# Editing an antibody Fv against the Srms SH2 domain

The starting design was an antibody Fv that sat with loops from both its heavy chain (HC) and light chain (LC) against the SH2 domain of the mouse tyrosine kinase Srms. Every structure and binding effect described here was computed, not measured.

Target sequence: WYFSGISRAQAQQLLLSPANAPGAFLIRPSESSIGGYSLSVRAQAKVCHYRICMAPSGSLYLQEGQLFPSLDALLAYYKTNWKLIQNPLLQPC

Starting design: VH: EVQLQQSGPELVKPGASVKMSCKASGYTFTYDAVNWVKQSHGKSLEWIGRINPYSGKTFYNQKFKGKATLTVDKSSRTAHMELRSLTSADSALYFCVREILQTEDGMIYWGQGTTVTVSS VL: DILLTQSPAILSVSPGERVSFSCRASQSVYDNLHWYQQRTNGSPRLVIKYASELASGIPSRFSGSGSGTDFTLSINSVESEDIADYYCQQAYGYPFTFGGGTKLEIK

In silico complex, binder last:
């Protein structure tokens, strides 16, 4: 699920491919100098992108107050609690 | 439906301070950042800084450090910006802007602006 | 700071014509470039996000292209309601910066 060499636009094109269905997702590093990661999720007709922020401790989060030690832990949590981001995480791209 | 209501125009003397408000409605105030933008001469736009209402954490444009102070009041869903040691260069239109943090959508919802006029 | 240079300062066109706005960044911002419309006495309104993505509620006659340092906003058939100032803004890094704007006029 981790794609280190793709842009936001490339992630959209890939996830909108007929080979993918709603719930397909990937994580990519942010292309901004601010840092962090992006979670890109295929919805019905579009791709939604979520900012994964990094706290000074190195912990990761989508929402302040809910910290994760790794991307794997973050994904596991939001697969179970997908309604918090309003898009299912079903299968890796 | 999403509203950012800014306080009214300010006429102030050089050397004084002014504190303006930005009241949010129609969304969960603590989920998104509040940014402030200065517009001079009705054209030039400058980003002043941002504040996260959940944590109170701020980021300032270095140009505005010492000039601007950003705060929030969670109970009233209001962000504030204080400008100090005012000069004629501070006369401008000041916007508060909601930055959606849940998605990568950036600064989308702008308040109507607060005009500050520094008279000599 | 990342400098954004918009050209030209003024675009003057007839209704129904295609118009293009240019924005150049002093360094690569990848696709972290947004376009805003500001009508007289109004607040800025997001038109294009991430160089090419149409913002919600914006007519399909608006489009954006480019990446890296060179970006273009286009209106394929200008309408009178499109009279406004247009600004590009980078969100690649702090401080966020804006271009100087391009004024669209109808002849």
């Amino acid at each position: 699920w981790y794609f280190s060499g793709i842009s936001r636009a490339q992630a959209q094109q890939l996830l909108l491919s007929p080979a993918n269905a709603p719930g397909a997702f990937l994580i990519r590093p942010s292309e901004s100098s601010i840092g962090g990661y992006s979670l890109s999720v295929r919805a019905q007709a579009k791709v939604c992108h979520y900012r994964i922020c990094m706290a000074p401790s190195g912990s990761l989060y989508l929402q302040e107050g809910q910290l994760f030690p790794s991307l794997d832990a973050l994904l596991a949590y939001y697969k179970t609690n997908w309604k918090l981001i309003q898009n299912p995480l079903l299968q890796p791209c | 439906e999403v509203q950012l209501q800014q306080s009214g125009p300010e006429l102030v003397k050089p050397g004084a301070s002014v504190k303006m408000s930005c009241k949010a409605s129609g969304y969960t105030f603590t989920y998104d950042a509040v940014n402030w933008v200065k517009q001079s001469h009705g054209k030039s736009l400058e980003w002043i800084g941002r504040i996260n209402p959940y944590s109170g954490k701020t980021f300032y444009n270095q140009k505005f450090k010492g000039k601007a102070t950003l705060t929030v009041d969670k109970s009233s869903r209001t962000a504030h910006m204080e400008l100090r040691s005012l000069t004629s260069a501070d006369s401008a239109l000041y916007f508060c802007v909601r930055e959606i943090l849940q998605t990568e959508d950036g600064m989308i919802y702008w308040g109507q602006g607060t005009t500050v006029t520094v008279s000599s | 700071d990342i400098l954004l240079t918009q050209s030209p300062a003024i675009l003057s066109v007839s209704p129904g014509e295609r118009v293009s706005f240019s924005c150049r960044a002093s360094q690569s911002v990848y696709d972290n470039l947004h376009w805003y419309q500001q009508r007289t006495n109004g607040s800025p309104r997001l038109v294009i996000k991430y160089a090419s993505e149409l913002a919600s509620g914006i007519p399909s006659r608006f489009s954006g292209s480019g990446s890296g340092t060179d970006f273009t906003l286009s209106i394929n058939s200008v309408e009178s309601e499109d009279i406004a100032d247009y600004y590009c803004q980078q969100a690649y890094g702090y401080p966020f910066t804006f271009g100087g704007g391009t004024k669209l006029e109808i002849k």

Numbering runs sequentially along each chain, with no antibody scheme applied. Binder residues carry an HC or LC label, and all others belong to the target.

HC CDR3 lay against the target's strands, where HC Glu104 formed salt bridges with Arg8 and Arg28. HC CDR2 met the loop carrying Glu64 and Gly65. LC CDR2 faced the helical residue Arg8, while LC CDR1 and CDR3 covered the loop from Glu31 to Ile34.

## 1. CDR2 of both chains

This variant combined HC Tyr54 to Trp, HC Ser55 to Asp, LC Tyr50 to Arg and LC Glu53 to Asp. HC Tyr54 had rested on target Glu64 and Gly65, and HC Ser55 had hydrogen-bonded to Glu64. LC Tyr50 had lain against Arg8, with which LC Glu53 formed a salt bridge.

After these edits, the binder showed a large loss in predicted affinity relative to the running best, still the starting design. No reliable pose emerged. Putting an acid near Glu64 and a base near Arg8 may have caused repulsion, but no single edit could be blamed.

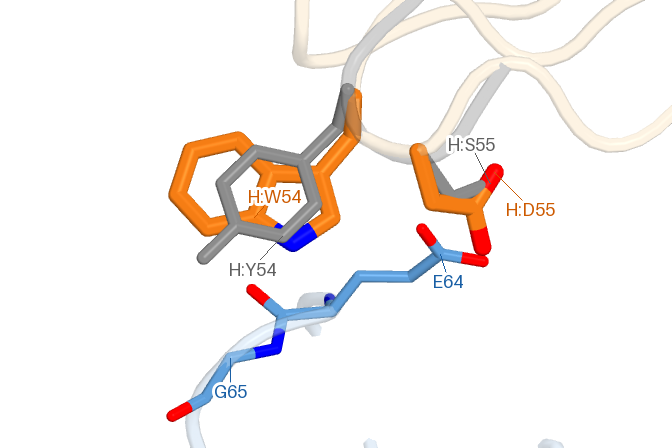
HC Tyr54 to Trp and HC Ser55 to Asp near target Glu64 and Gly65, overlaid on the earlier pose, with old side chains gray, new ones orange and target residues blue. Dashes in these pictures mark polar contacts in a single prediction; the text counts only contacts that most of the models share.

## 2. LC position 53

LC Glu53 to Trp replaced the CDR2 acid that paired with target Arg8.

Per the model, the edit probably impaired recognition of the target severely, and it was dropped. The binder could not be placed with confidence. Tryptophan can stack on arginine but cannot balance its charge, so the missing salt bridge was a plausible cause, as was the added bulk.

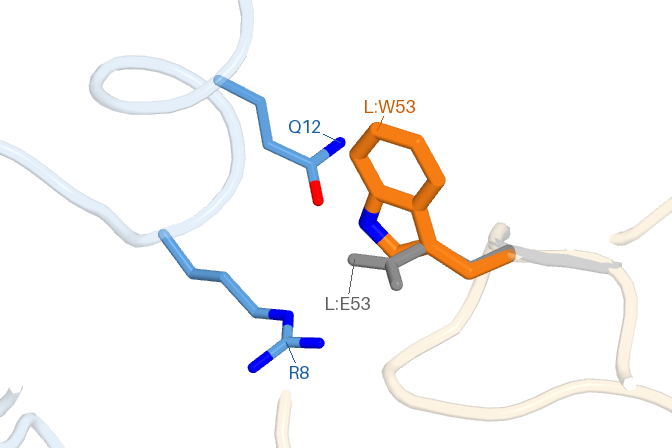
LC Glu53 to Trp near target Arg8 and Gln12, overlaid on the earlier pose.

## 3. LC position 53

LC Glu53 to Leu exchanged the same salt-bridge partner of Arg8 for a hydrophobic residue of similar size.

This binder was expected to bind far less avidly than the running best, which remained the starting design. Again there was no trustworthy pose. Since leucine fared as poorly as tryptophan, lost charge looked a better explanation than bulk.

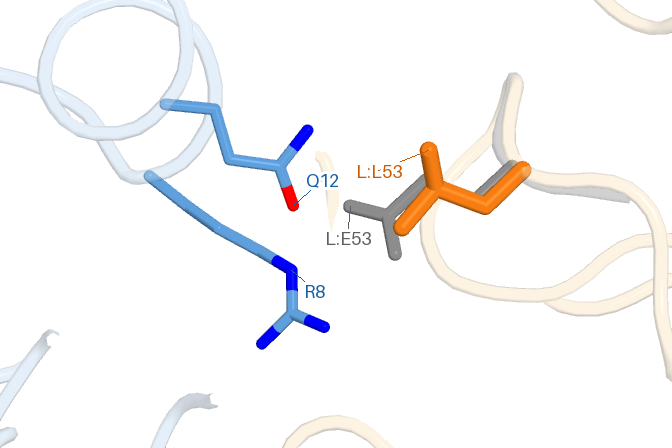
LC Glu53 to Leu near target Arg8 and Gln12, overlaid on the earlier pose.

## 4. HC CDR3 and the LC loops

The edits were HC Glu104 to Met, LC Tyr30 to Arg, LC Glu53 to Gly and LC Phe96 to Tyr. Besides pairing with Arg8 and Arg28, HC Glu104 had hydrogen-bonded to Ser38 and met His49 through both packing and a backbone bond. LC Tyr30 had touched Glu31, LC Glu53 had paired with Arg8, and LC Phe96 had rested on Ile34.

Predicted affinity fell far below that of the running best, and none of the edits was kept. With no dependable pose, the cause stayed uncertain, although the variant had removed the acids paired with Arg8.

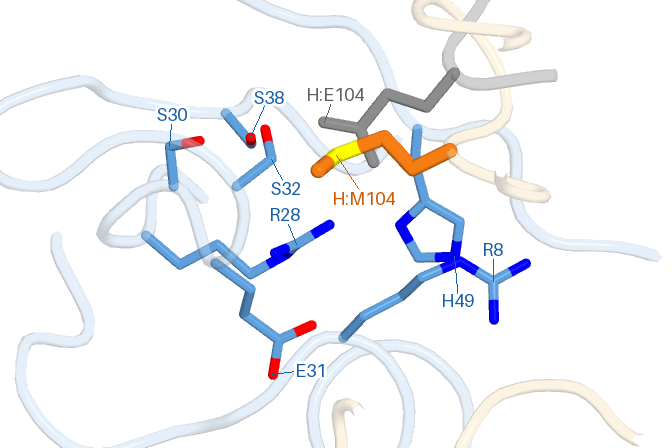
HC Glu104 to Met, with target residues including Arg8, Arg28, Ser38 and His49.

## 5. Loops of both chains

This variant carried HC Ser55 to Tyr, HC Gln102 to Leu, LC Tyr30 to Ser and LC Tyr94 to Leu. HC Ser55 had bonded to Glu64, while HC Gln102 had only grazed His49, Tyr50 and Arg51. LC Tyr30 had leaned on Glu31, and LC Tyr94 on Ile34.

Per the model, the set probably enhanced recognition, and it became the running best.

HC Tyr55 now lay against Ala55, Pro56 and Tyr61. HC Leu102 nestled among Tyr50, Leu62 and Leu84 and made a backbone hydrogen bond with Arg51. LC Ser30 hydrogen-bonded to Glu31, and LC Leu94 stayed on Ile34. Elsewhere, HC Tyr31 reached Gln63, while HC Glu104 lost its backbone bond to His49 and LC Phe96 left Ile34. Better coverage of hydrophobic surface was a likely reason for the gain, though the credit belonged to the whole set.

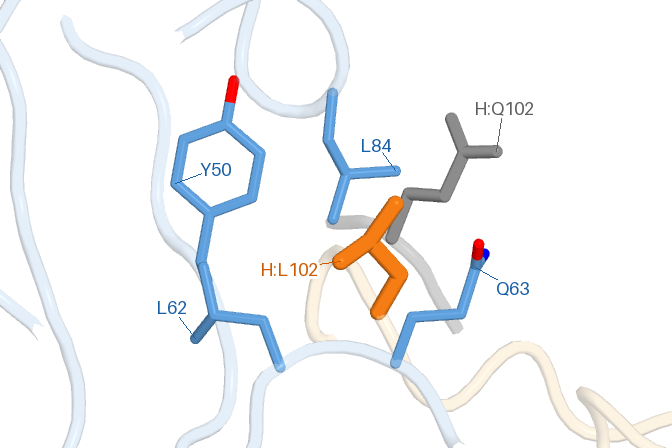
HC Gln102 to Leu, with target Tyr50, Leu62, Gln63 and Leu84.

## 6. HC position 104

HC Glu104 to Tyr changed the CDR3 residue that, in the running best, paired with Arg8 and Arg28, bonded to Ser38 and touched Arg51.

The binder with this edit was expected to bind more avidly than the running best, and took its place.

HC Tyr104 gave up the salt bridges but kept a hydrogen bond to Ser38 and packed against Ser38, His49, Tyr50 and Arg51. HC Leu101 settled on Arg51, and HC Arg50 and LC Phe96 on Ile34, while LC Asn32 lost a bond to the Glu31 backbone. A broad ring with a polar tip apparently suited this strand surface better than a charge did.

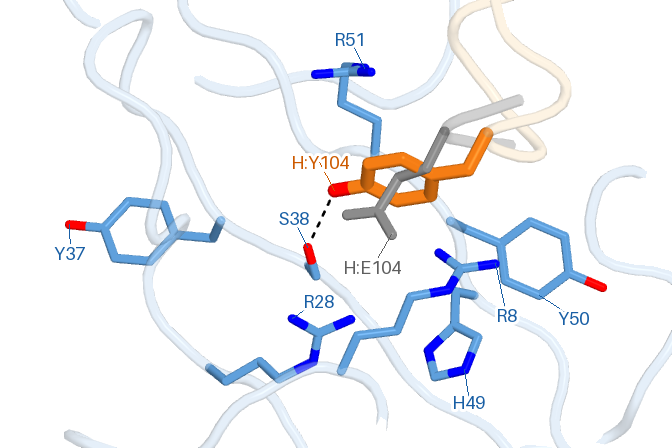
HC Glu104 to Tyr, with target Arg8, Arg28, Ser38, His49, Tyr50 and Arg51.

## 7. HC position 54

HC Tyr54 to Lys put a flexible base in place of the CDR2 ring resting on target Glu64.

After the edit, the binder showed rough parity in predicted affinity with the running best, so it was not adopted. HC Lys54 lay against Tyr61 and formed no salt bridge with Glu64, while HC Leu102 picked up Gln63. The ring seemed to be dispensable.

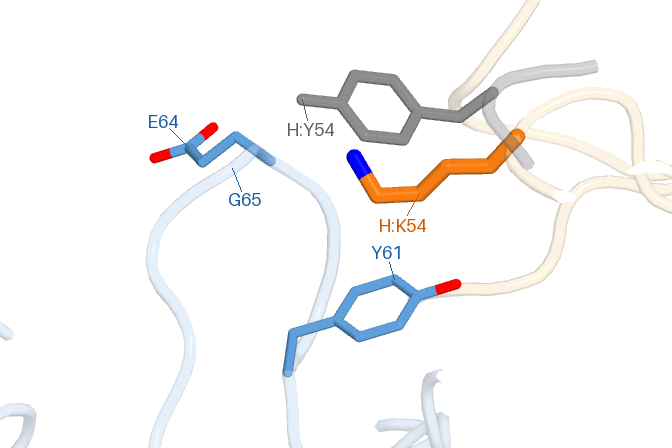
HC Tyr54 to Lys, with target Tyr61, Glu64 and Gly65.

## 8. HC CDR1, HC CDR3 and LC CDR2

The edits were HC Tyr31 to Met, HC Leu102 to Met, HC Tyr104 to Val and LC Tyr50 to Asn. HC Tyr31 had covered Gln63 and Glu64. HC Leu102 had sat among Tyr50, Leu62 and Leu84, with a backbone bond to Arg51. HC Tyr104 had spanned Ser38 and His49 through Arg51, and LC Tyr50 had flanked Arg8.

Per the model, the combination probably impaired recognition badly, and it was discarded. No convincing pose was found. Stripping several aromatic rings at once may have cost too much packing, but their separate effects were unknown.

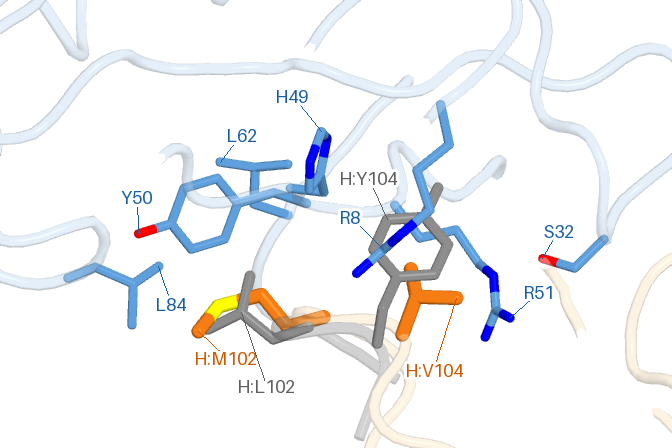
HC Leu102 to Met and HC Tyr104 to Val, with target residues including His49, Tyr50, Arg51, Leu62 and Leu84.

## 9. HC position 104

HC Tyr104 to Asp put a short acid where the ring had bonded to Ser38 and covered His49, Tyr50 and Arg51.

This binder was expected to bind less avidly than the running best, so tyrosine stayed. HC Asp104 made a salt bridge with Arg8, but the strand contacts disappeared, along with the backbone hydrogen bond from HC Leu101 to Arg51. As with glutamate, charge pairing seemed to be worth less here than the ring's fit.

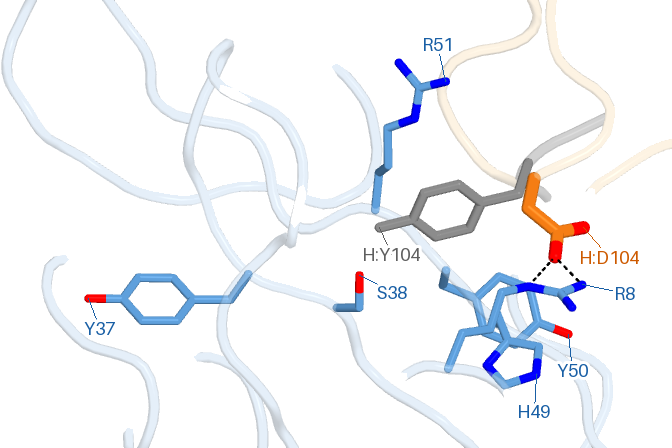
HC Tyr104 to Asp, with target Arg8, Ser38, His49, Tyr50 and Arg51.

## 10. LC position 31

LC Asp31 to Asn neutralized a CDR1 residue that hydrogen-bonded to the backbone of Ala9 and sat near the like charge of target Glu31.

After the edit, the binder showed a large loss in predicted affinity, and the running best stood. The pose was too uncertain to interpret. Any relief of repulsion evidently did not pay off, perhaps because a carboxylate is the better partner for backbone amides at the start of a helix, where Ala9 lay.

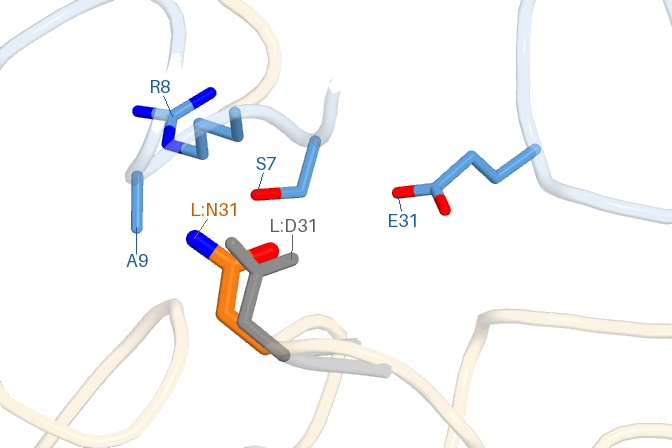
LC Asp31 to Asn near target Ser7, Arg8, Ala9 and Glu31, overlaid on the earlier pose.

## 11. HC position 104

HC Tyr104 to Pro replaced the ring that lay across Ser38, His49, Tyr50 and Arg51.

Per the model, this probably impaired recognition severely, and it was not kept. HC Pro104 touched only target Tyr50. Proline lacks tyrosine's reach and hydroxyl, and its constrained backbone may also have distorted CDR3.

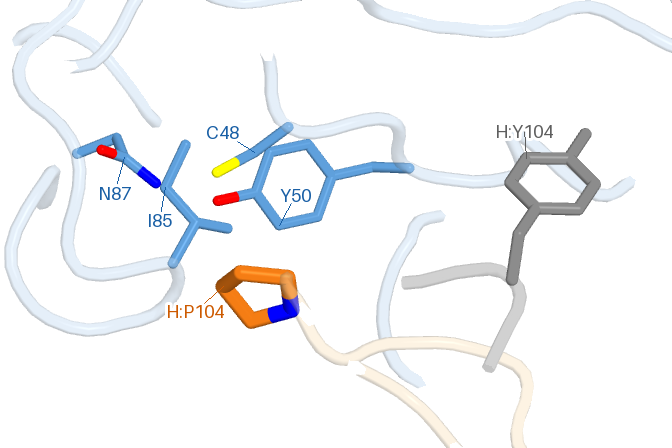
HC Tyr104 to Pro, with the old binder overlaid on the new pose near target Cys48, Tyr50, Ile85 and Asn87.

## 12. LC position 94

LC Leu94 to Met changed the CDR3 residue resting on target Ser33 and Ile34.

The binder was expected to bind about as avidly as the running best, and leucine was retained. LC Met94 still lay on Ile34 and made a backbone hydrogen bond to Ser33. Either medium-sized hydrophobic side chain appeared adequate for this loop.

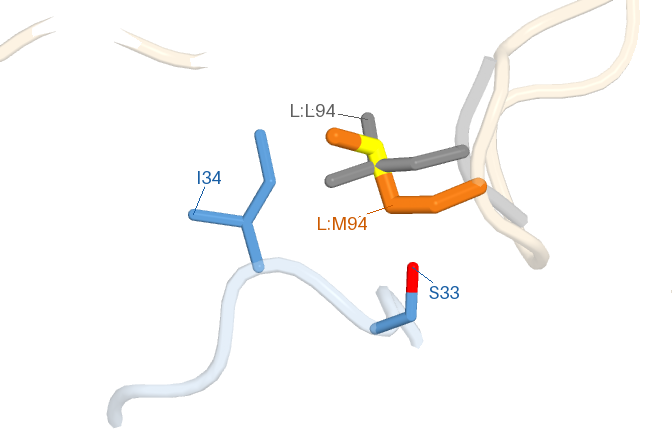
LC Leu94 to Met, with target Ser33 and Ile34.

## 13. LC position 53

LC Glu53 to Leu was tried again, now on the running best from variant 6, where the glutamate still paired with Arg8.

Predicted affinity dropped far below that of the running best, and the edit was rejected. Once more no credible pose appeared, suggesting that the gains elsewhere had not made this salt bridge expendable.

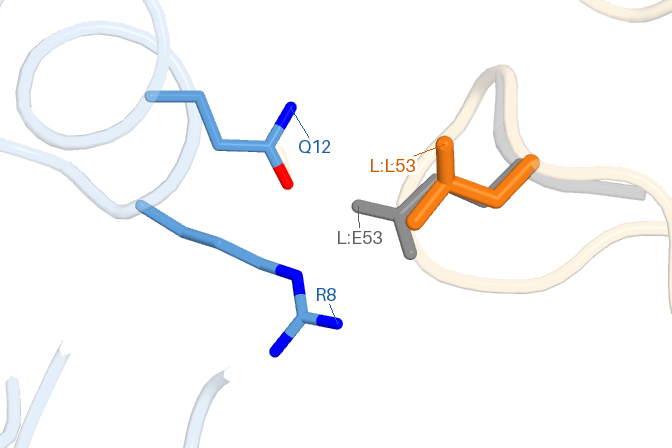
LC Glu53 to Leu beside target Arg8 and Gln12, overlaid on the earlier pose.

## 14. HC position 104

HC Tyr104 to Gly removed the side chain that bonded to Ser38 and covered His49 through Arg51.

Per the model, this probably impaired recognition greatly, leaving the running best unchanged. HC Gly104 only brushed Arg51. HC Leu101 lost its backbone bond to Arg51, and HC Thr103 came off Tyr50. New backbone hydrogen bonds from LC Ala91 to Ser32 and LC Leu94 to Ser33 did not compensate. The tyrosine had probably helped seat its CDR3 neighbors too.

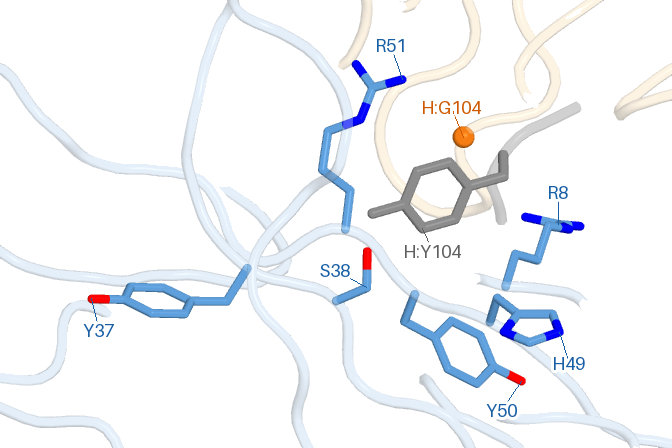
HC Tyr104 to Gly, with target Arg8, Ser38, His49, Tyr50 and Arg51.

## 15. HC position 54

HC Tyr54 to Gly removed the CDR2 ring that rested on target Glu64.

This binder was expected to bind more avidly than the running best, and replaced it. HC Gly54 itself hardly met Glu64, but HC Thr30 now packed against that residue and hydrogen-bonded to it, and HC Tyr55 closed in on it as well. Removing the side chain may have made room for these neighbors, which the long lysine would not have done.

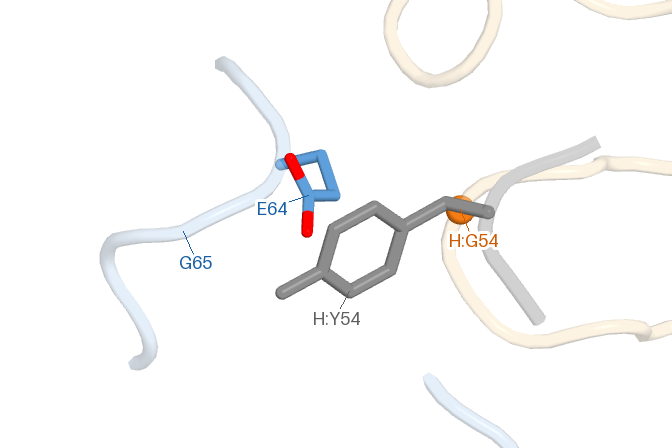
HC Tyr54 to Gly, with target Glu64 and Gly65.

## The resulting design

Variant 15 was the best overall, with a confidently modelled interface and predicted binding far better than at the start. It carried HC Tyr54 to Gly, HC Ser55 to Tyr, HC Gln102 to Leu, HC Glu104 to Tyr, LC Tyr30 to Ser and LC Tyr94 to Leu.

Final design: VH: EVQLQQSGPELVKPGASVKMSCKASGYTFTYDAVNWVKQSHGKSLEWIGRINPGYGKTFYNQKFKGKATLTVDKSSRTAHMELRSLTSADSALYFCVREILLTYDGMIYWGQGTTVTVSS VL: DILLTQSPAILSVSPGERVSFSCRASQSVSDNLHWYQQRTNGSPRLVIKYASELASGIPSRFSGSGSGTDFTLSINSVESEDIADYYCQQAYGLPFTFGGGTKLEIK

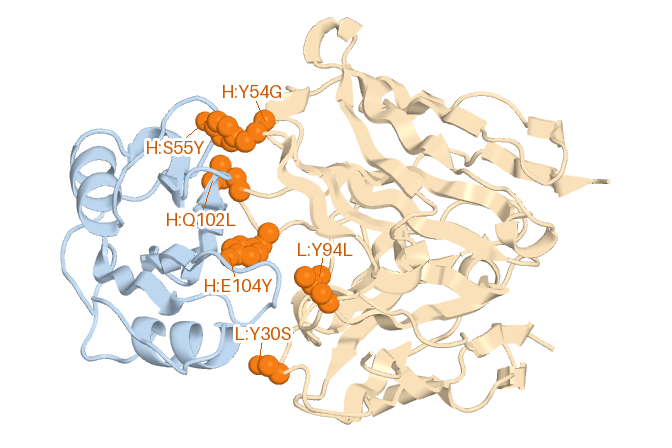
The whole final complex, with the target pale blue, the binder pale orange and side chains that differ from the start as orange spheres.

## What this target wants from a binder

The predictions favored an HC CDR3 seated on the target's strands. Tyrosine at HC 104 covered Ser38 and His49 through Arg51; acids did less well there, and proline and glycine much worse. Beside it, HC Leu102 occupied the hydrophobic patch of Tyr50, Leu62 and Leu84, though it was never tested alone, and HC Glu99 paired with Arg51.

Near the helix, the predictions favored keeping LC Glu53 against Arg8 and LC Asp31 against the Ala9 backbone. The neutral replacements tried at these positions were very costly and are best avoided.

Around Glu64, they favored glycine at HC 54 over a large side chain, with HC Thr30 and HC Tyr55 making the contacts. Over Ile34, either leucine or methionine served at LC 94.